Changing a nanobody against a peptidylprolyl isomerase

The target is a eukaryotic peptidylprolyl isomerase: MPIDIGISEADLEKRGYILHTTKPGAAGGVKPTEGKKIVMSYKGMLVDGTVFDQSERFETLIGVGAVIGGWDKGVMEMTVGQEGRLVCHHTHAYGADGDPTPPAIPPFATLVFDVKLLNIL

The starting binder is a nanobody, numbered sequentially rather than by an antibody scheme: EVQLLESGGGLVQPGGSLRLSCAASGRTDSIYLMGWFRQAPGKGREFVATINWSGGNKYYGDSVKGRFTISRDNSKNTAYLQMNSLRAEDTAVYYCAALVPEDDYRRLLIEIDYWGQGTQVTVSS

Predicted complex (target, then binder):
């Protein structure tokens, strides 16, 4: 069963990504800004449900090109404690080339991430 | 196994320009991203600019957008930061940074691995 990405492929292409909130963050919570180090948990999937990557604790700089484009933009919309489903069009992910490293990300793949913003360091 | 050497800092008047260079040596074929962060006295480290290795995509902090330009010379493994229209608030130590994925690279787990020693930029009338 394909994952329901909650948006048409045409609209996803225009946006590049979409963040669906599944649990809101703290009221009045802080969002990460460019260059901040953040802590995330995530599960990355192809639309067919294949998990290609996951982590319970992942640290990265955000908004600086250290992660795929859909993350750089989408995660900065989150507040600490928020959980969501971040859907990334391939233009904001691995594009026409994909990533052949097993588990492979095929060319032009839409990616689905279940994410939680754990902290801003 | 990657060493970063910054140069080009100095004293400049407001409105002036400087160009920073960061030369990478060692295992430079693995570099994914290079760029600059800066730290003013008593403040935390602030993102300035990065450029990725393969696509040449450029990213800028909001405070420098439109005034600073990052570039690189692939043949010299060197990144450049052209700083124009400098202001007093640009005064800081500028640190070159490089992001090098490990051999068992995880797709999203790319951290800044290497930092230079820093070069001082002072903007003062």
């Amino acid at each position: 069963m394909p994952i329901d990405i909650g948006i048409s492929e045409a609209d996803l292409e225009k946006r590049g990504y979409i963040l669906h909130t599944t649990k809101p963050g703290a009221a009045g919570g802080v969002k990460p800004t460019e260059g901040k180090k953040i802590v995330m948990s995530y599960k990355g999937m192809l639309v067919d449900g294949t998990v290609f990557d996951q982590s319970e604790r992942f640290e990265t700089l955000i908004g600086v090109g250290a992660v795929i484009g859909g993350w750089d933009k989408g995660v900065m919309e989150m507040t600490v404690g928020q959980e969501g489903r971040l859907v990334c069009h391939h233009t904001h992910a691995y594009g026409a080339d994909g990533d052949p490293t097993p588990p492979a990300i095929p060319p032009f793949a839409t990616l689905v991430f279940d994410v939680k913003l754990l902290n801003i360091l | 196994e990657v060493q970063l050497l910054e140069s080009g800092g100095g004293l400049v008047q407001p409105g002036g320009s400087l160009r920073l260079s960061c030369a990478a040596s060692g295992r430079t074929d693995s570099i994914y991203l290079m760029g600059w962060f800066r730290q003013a006295p008593g403040k935390g480290r602030e993102f300035v600019a990065t450029i990725n290795w393969s696509g040449g995509n450029k990213y800028y902090g909001d405070s420098v957008k439109g005034r600073f330009t990052i570039s690189r010379d692939n043949s010299k493994n060197t990144a450049y930061l052209q700083m124009n229209s400098l202001r007093a608030e640009d005064t800081a130590v500028y640190y070159c940074a490089a992001l090098v994925p490990e051999d068992d690279y995880r797709r999203l787990l790319i951290e800044i691995d290497y930092w230079g020693q820093g070069t001082q930029v002072t903007v003062s009338s």

All structures and binding outcomes here are computed predictions, not measurements.

The first variant makes three changes to the binder: Leu33Phe, Thr50Asn and Tyr59Asp. Originally, Leu33 rests on target Gly65, Thr50 hydrogen-bonds to the backbone of target Val64, and Tyr59 lies against both. Built into the starting design, the changes loosen predicted binding. No reliable bound position emerges, though the fit around this target loop may be disturbed. The starting design remains the reference, the best design so far, on which each variant is built.

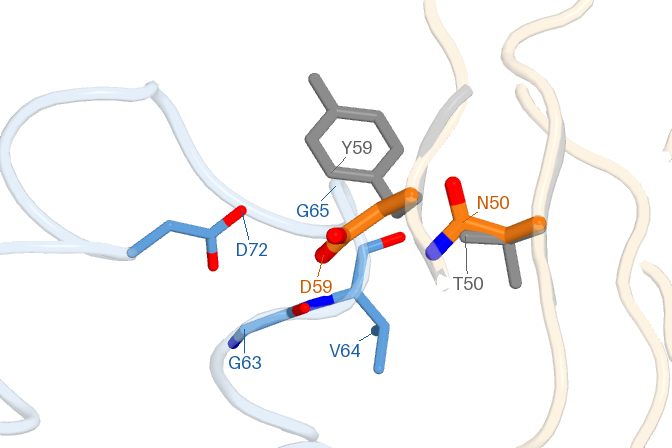
Tyr59Asp and Thr50Asn are overlaid on the earlier pose near target Val64 and Gly65, with old side chains gray, new ones orange and target residues blue. These views use one predicted model apiece and draw its polar contacts as dashes; some don't hold up in repeat predictions, and the text doesn't count them.

Next come Leu109Gly and Asp113Glu. Binder Leu109 leans on target Phe58, while Asp113 has no steady partner. Predicted affinity is greatly improved, and this becomes the reference. Gly109 only grazes Phe58, but Glu113 forms a salt bridge with target Lys37, and binder Leu108 gains a backbone hydrogen bond to target Asp53. Glutamate's extra reach and glycine's flexibility could both contribute.

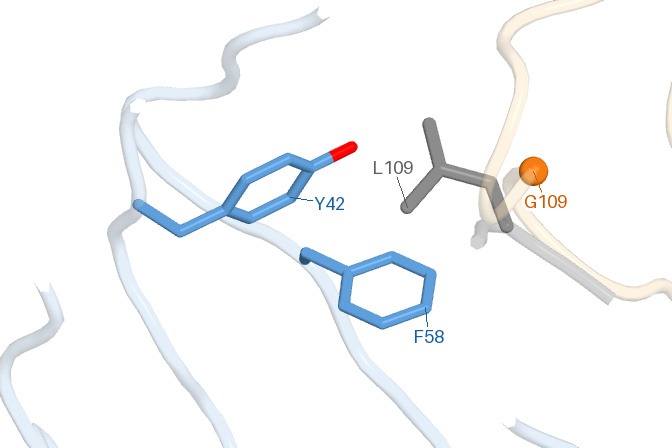
Leu109Gly is shown beside target Tyr42 and Phe58.

Arg107Val and Glu113Gln alter two charged binder residues. Arg107 touches target Phe52, Asp53 and Ile105 and pairs with target Asp99, while Glu113 pairs with target Lys37. Introducing them is expected to lower binding, so the reference stays. The binder shifts, putting Val107 into a pocket of target Tyr42, Phe58, Trp71 and Phe113. That packing may not repay the loss of both salt bridges and some of binder Leu108's contacts.

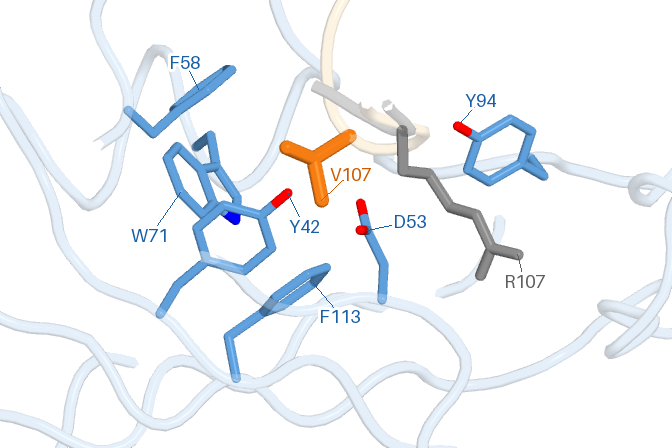
Arg107Val appears near target Tyr42, Phe58, Trp71 and Phe113, with the old binder overlaid on the new pose.

Gly109Tyr and Glu113Arg replace the glycine skimming target Phe58 and the glutamate paired with target Lys37. In the reference, they sharply weaken modelled binding and are dropped. Tyr109 lies against target Phe58 and Thr60, but Arg113 finds no partner, and binder Leu108 loses its bond to target Asp53. A positive charge probably suits the lysine poorly, and tyrosine may restrict the loop.

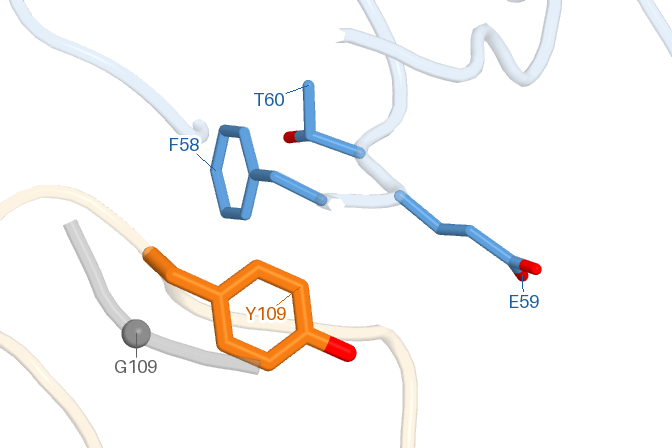
Gly109Tyr is shown with target Phe58, Glu59 and Thr60.

The next variant combines Arg106Pro and Arg107Ile. Binder Arg106 has no lasting contact, whereas Arg107 bonds to target Asp99 and the backbone of target Thr101 and Pro103. Predicted affinity is reduced, and the reference holds. Ile107 nestles against target Phe52, Tyr94 and Ile105, and Pro106 stays clear. Losing Arg107's polar bonds may be the cost, or proline may strain the loop.

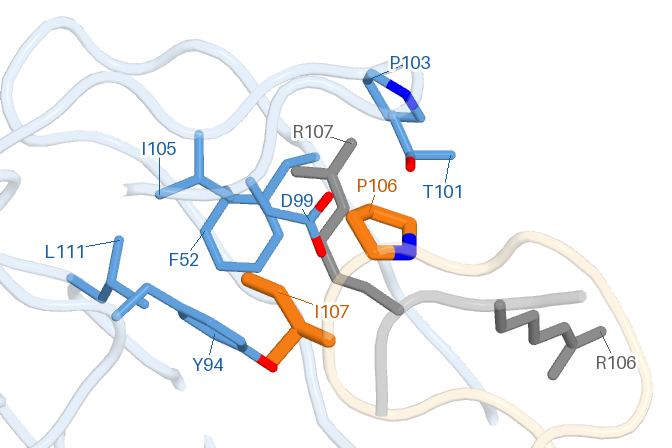
Arg107Ile and Arg106Pro are shown with target Phe52, Tyr94, Asp99 and Ile105.

Tyr32Leu and Leu99Pro change binder residues that rest on target Ala66 and Leu61, respectively. Introducing them is predicted to lower binding greatly, so neither is kept. The model cannot place this binder with confidence. Proline might distort the base of CDR3, the binder's long third binding loop.

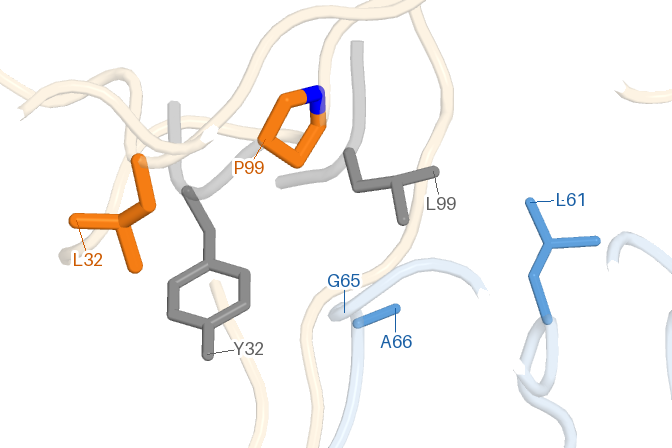
Tyr32Leu and Leu99Pro are shown with target Leu61, Gly65 and Ala66.

Tyr32Asp and Ile110Gly replace the tyrosine on target Ala66 and an isoleucine that brushes target Phe58. Engineered into the reference, they tighten predicted binding and are carried forward. Both new residues make only glancing contact, while binder Asn52 gains a hydrogen bond to the backbone of target Gly65. A second glycine may help CDR3 settle, but the contacts explain little.

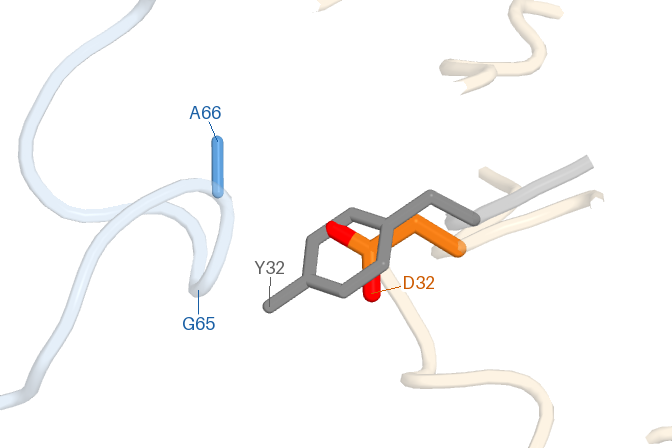
Tyr32Asp is shown beside target Gly65 and Ala66.

Asp32Tyr then restores the tyrosine, alongside Arg107Pro. In this reference, binder Asp32 just reaches target Ala66, and Arg107 only skims target Phe52, Asp53, Pro102 and Pro103. Computed affinity is improved, giving a new reference. Tyr32 rests on Ala66 and hydrogen-bonds to its backbone. Pro107 enters the target's aromatic pocket, partly displacing binder Leu108, and makes a backbone hydrogen bond with target Ile68. Valine made the same contacts in a variant that fared worse, so pocket filling alone is unlikely to explain the gain.

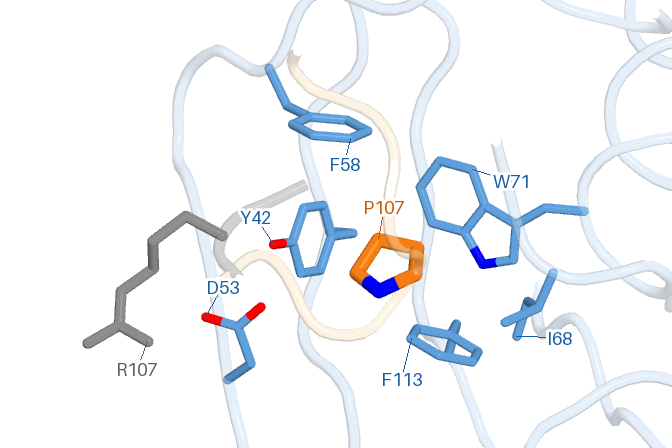
Arg107Pro appears near target Tyr42, Phe58, Ile68 and Trp71, with the old binder overlaid on the new pose.

Gly55Asp, Tyr59Phe and Tyr105Thr come together. Binder Gly55 has no steady contact, Tyr59 covers target Val64 and Gly65, and Tyr105 meets target Phe58. Introducing them is expected to raise binding, and all three join the reference. Phe59 keeps the same partners, suggesting the hydroxyl is dispensable. Asp55 stays off the target, and Thr105 grazes target Thr101. These contacts do not account for the improvement.

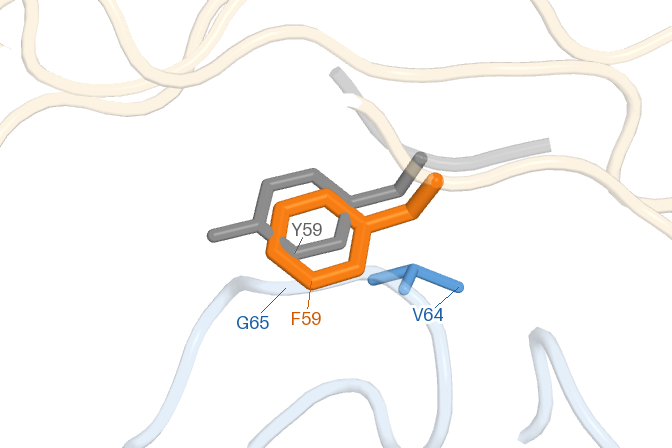
Tyr59Phe is shown beside target Val64 and Gly65.

Tyr32Met and Thr50Tyr replace side chains that hydrogen-bond to the target backbone at Ala66 and Val64, respectively. Built into the reference, they severely loosen predicted binding and are discarded. No dependable complex emerges. Methionine cannot donate the hydrogen bond that tyrosine did, and a large ring may not fit in threonine's place.

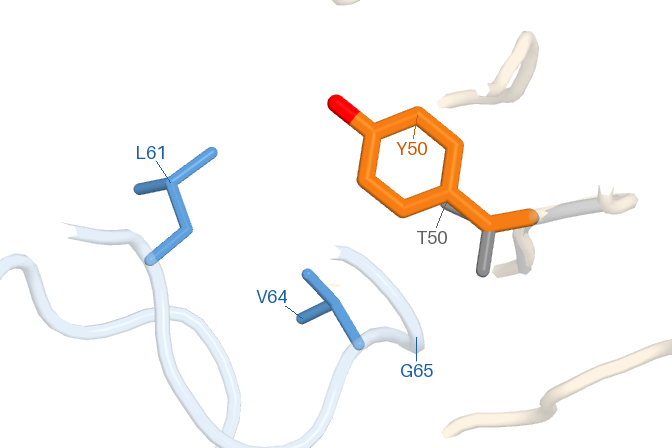
Thr50Tyr is overlaid on the earlier pose near target Leu61, Val64 and Gly65.

Next are Leu108Glu and Glu111Asn. In the current reference, binder Leu108 occupies the pocket against target Tyr42, Phe58 and Phe113, while Glu111 hydrogen-bonds to target Thr60 and the backbone of target Leu61. Predicted affinity is badly compromised, so the reference stands. Glu108 bonds to target Tyr94 but loses the pocket contacts, and Asn111 merely brushes target Ala66. A charge is probably a poor match for this greasy hollow, and Glu111's lost bonds may add to the cost.

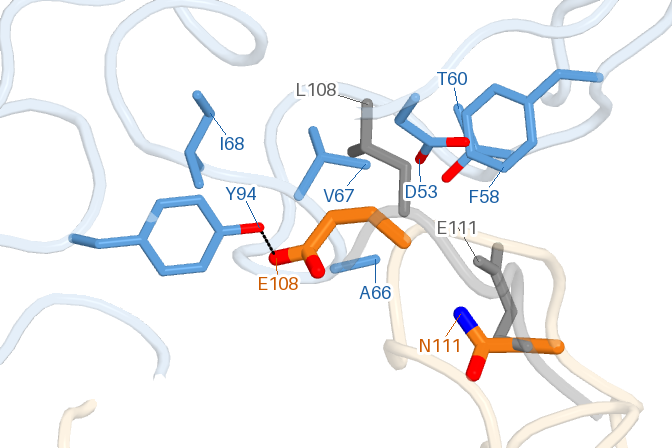
Leu108Glu and Glu111Asn are shown with target Phe58, Thr60, Ala66 and Tyr94.

Leu33Tyr and Leu99Val swap one binder leucine lying on target Gly65 and Ala66 and another on target Leu61. Introducing them is predicted to cut binding sharply, and neither is retained. The bound position is uncertain, but tyrosine may crowd the target loop, and valine may fall short of Leu61.

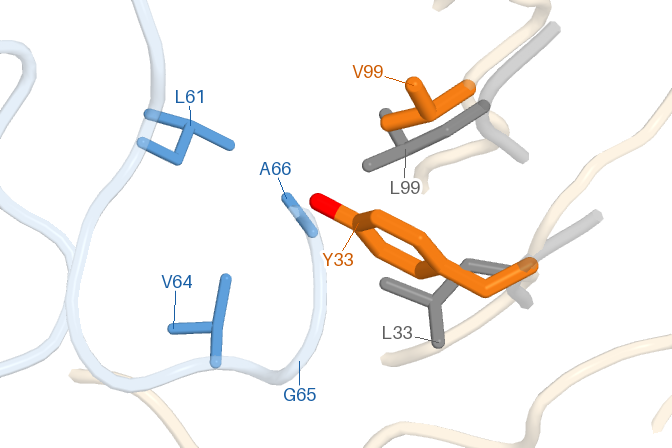
Leu33Tyr and Leu99Val are shown with target Leu61, Val64, Gly65 and Ala66.

Leu108Trp and Glu111Arg revisit the binder's pocket leucine and the glutamate bonded to target Thr60 and Leu61. Added to the reference, they greatly weaken modelled binding and are set aside. Trp108 contacts target Phe58, Val67, Ile68, Trp71 and Phe113 but lacks the backbone bond to target Asp53, and Arg111 makes none of glutamate's hydrogen bonds. Extra hydrophobic bulk apparently does not offset those losses.

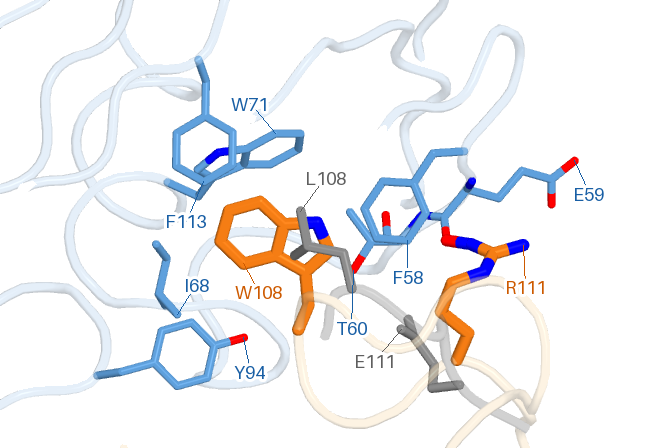
Leu108Trp and Glu111Arg are shown with target Phe58, Thr60, Trp71 and Phe113.

Another variant pairs Pro107Leu with Glu111Trp. Binder Pro107 now sits against target Asp53, Thr101 and Ile105, and Glu111 holds target Thr60 and Leu61. Computed affinity is much reduced, leaving the reference unchanged. Leu107 meets target Phe52, Tyr94, Asp99 and Ile105. Trp111 bonds to the backbone of target Ala66, while binder Tyr32 loses its own bond there. Removing Glu111 is again a plausible cause, although proline's rigidity may matter too.

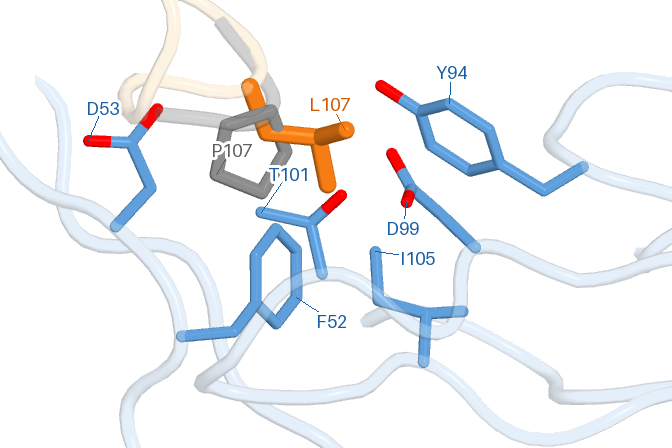
Pro107Leu is shown with target Phe52, Asp53, Tyr94 and Ile105.

Leu99Lys and Arg106Tyr replace the leucine on target Leu61 and an arginine that now forms a salt bridge with target Asp53 and bonds to the backbone of target Gln54. Introducing them is expected to lower binding greatly, and both are dropped. With no trustworthy complex, one can only infer that losing the salt bridge or placing a charge beside Leu61 is costly.

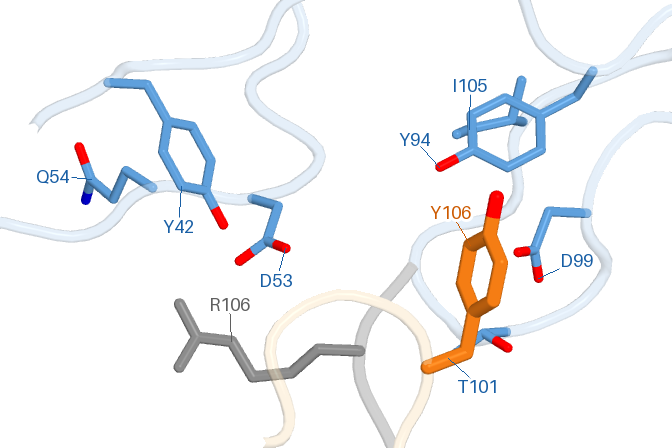
Arg106Tyr is overlaid on the earlier pose near target Asp53, Gln54 and Asp99.

The best design overall carries Gly55Asp, Tyr59Phe, Tyr105Thr, Arg107Pro, Leu109Gly, Ile110Gly and Asp113Glu. Its interface is modelled with confidence, and it is predicted to bind far better than the start.

Its sequence is: EVQLLESGGGLVQPGGSLRLSCAASGRTDSIYLMGWFRQAPGKGREFVATINWSDGNKFYGDSVKGRFTISRDNSKNTAYLQMNSLRAEDTAVYYCAALVPEDDTRPLGGEIEYWGQGTQVTVSS

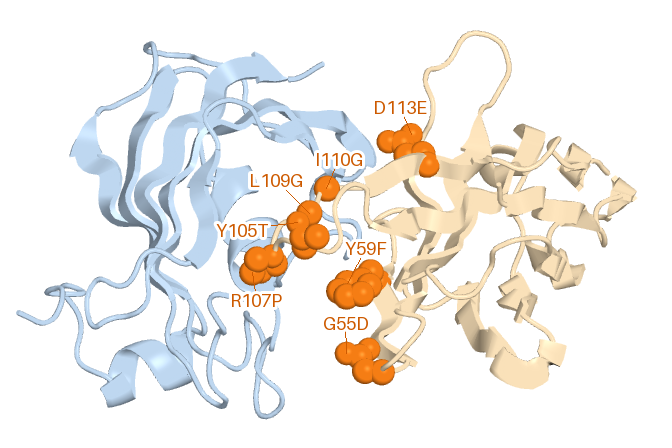
The final complex shows the target in pale blue and the binder in pale orange, with side chains that differ from the start as orange spheres.

The predictions favor a binder that puts a medium-sized hydrophobic side chain, Leu108, into the target's aromatic pocket, with proline before it and two glycines after. Polar partners surround this anchor: binder Arg106 for target Asp53, binder Glu111 for target Thr60 and Leu61, and binder Glu113 for target Lys37.

Along the target's Val64 to Ala66 loop, they favor hydrogen bonds from binder Tyr32 and Thr50 and nonpolar contact from binder Leu33 and Phe59. Binder Leu99 covers target Leu61, while the unchanged framework residues Phe37 and Phe47 rest on target Gly35, Glu34 and Val64.

Because the changes always come in groups, no single one is isolated. Still, the predictions argue against large rings at binder positions 33 and 50, charge or extra bulk at 108, and replacing Leu99, Glu111 or Glu113. Against this target, new packing is generally predicted to be a poor trade for established salt bridges and hydrogen bonds.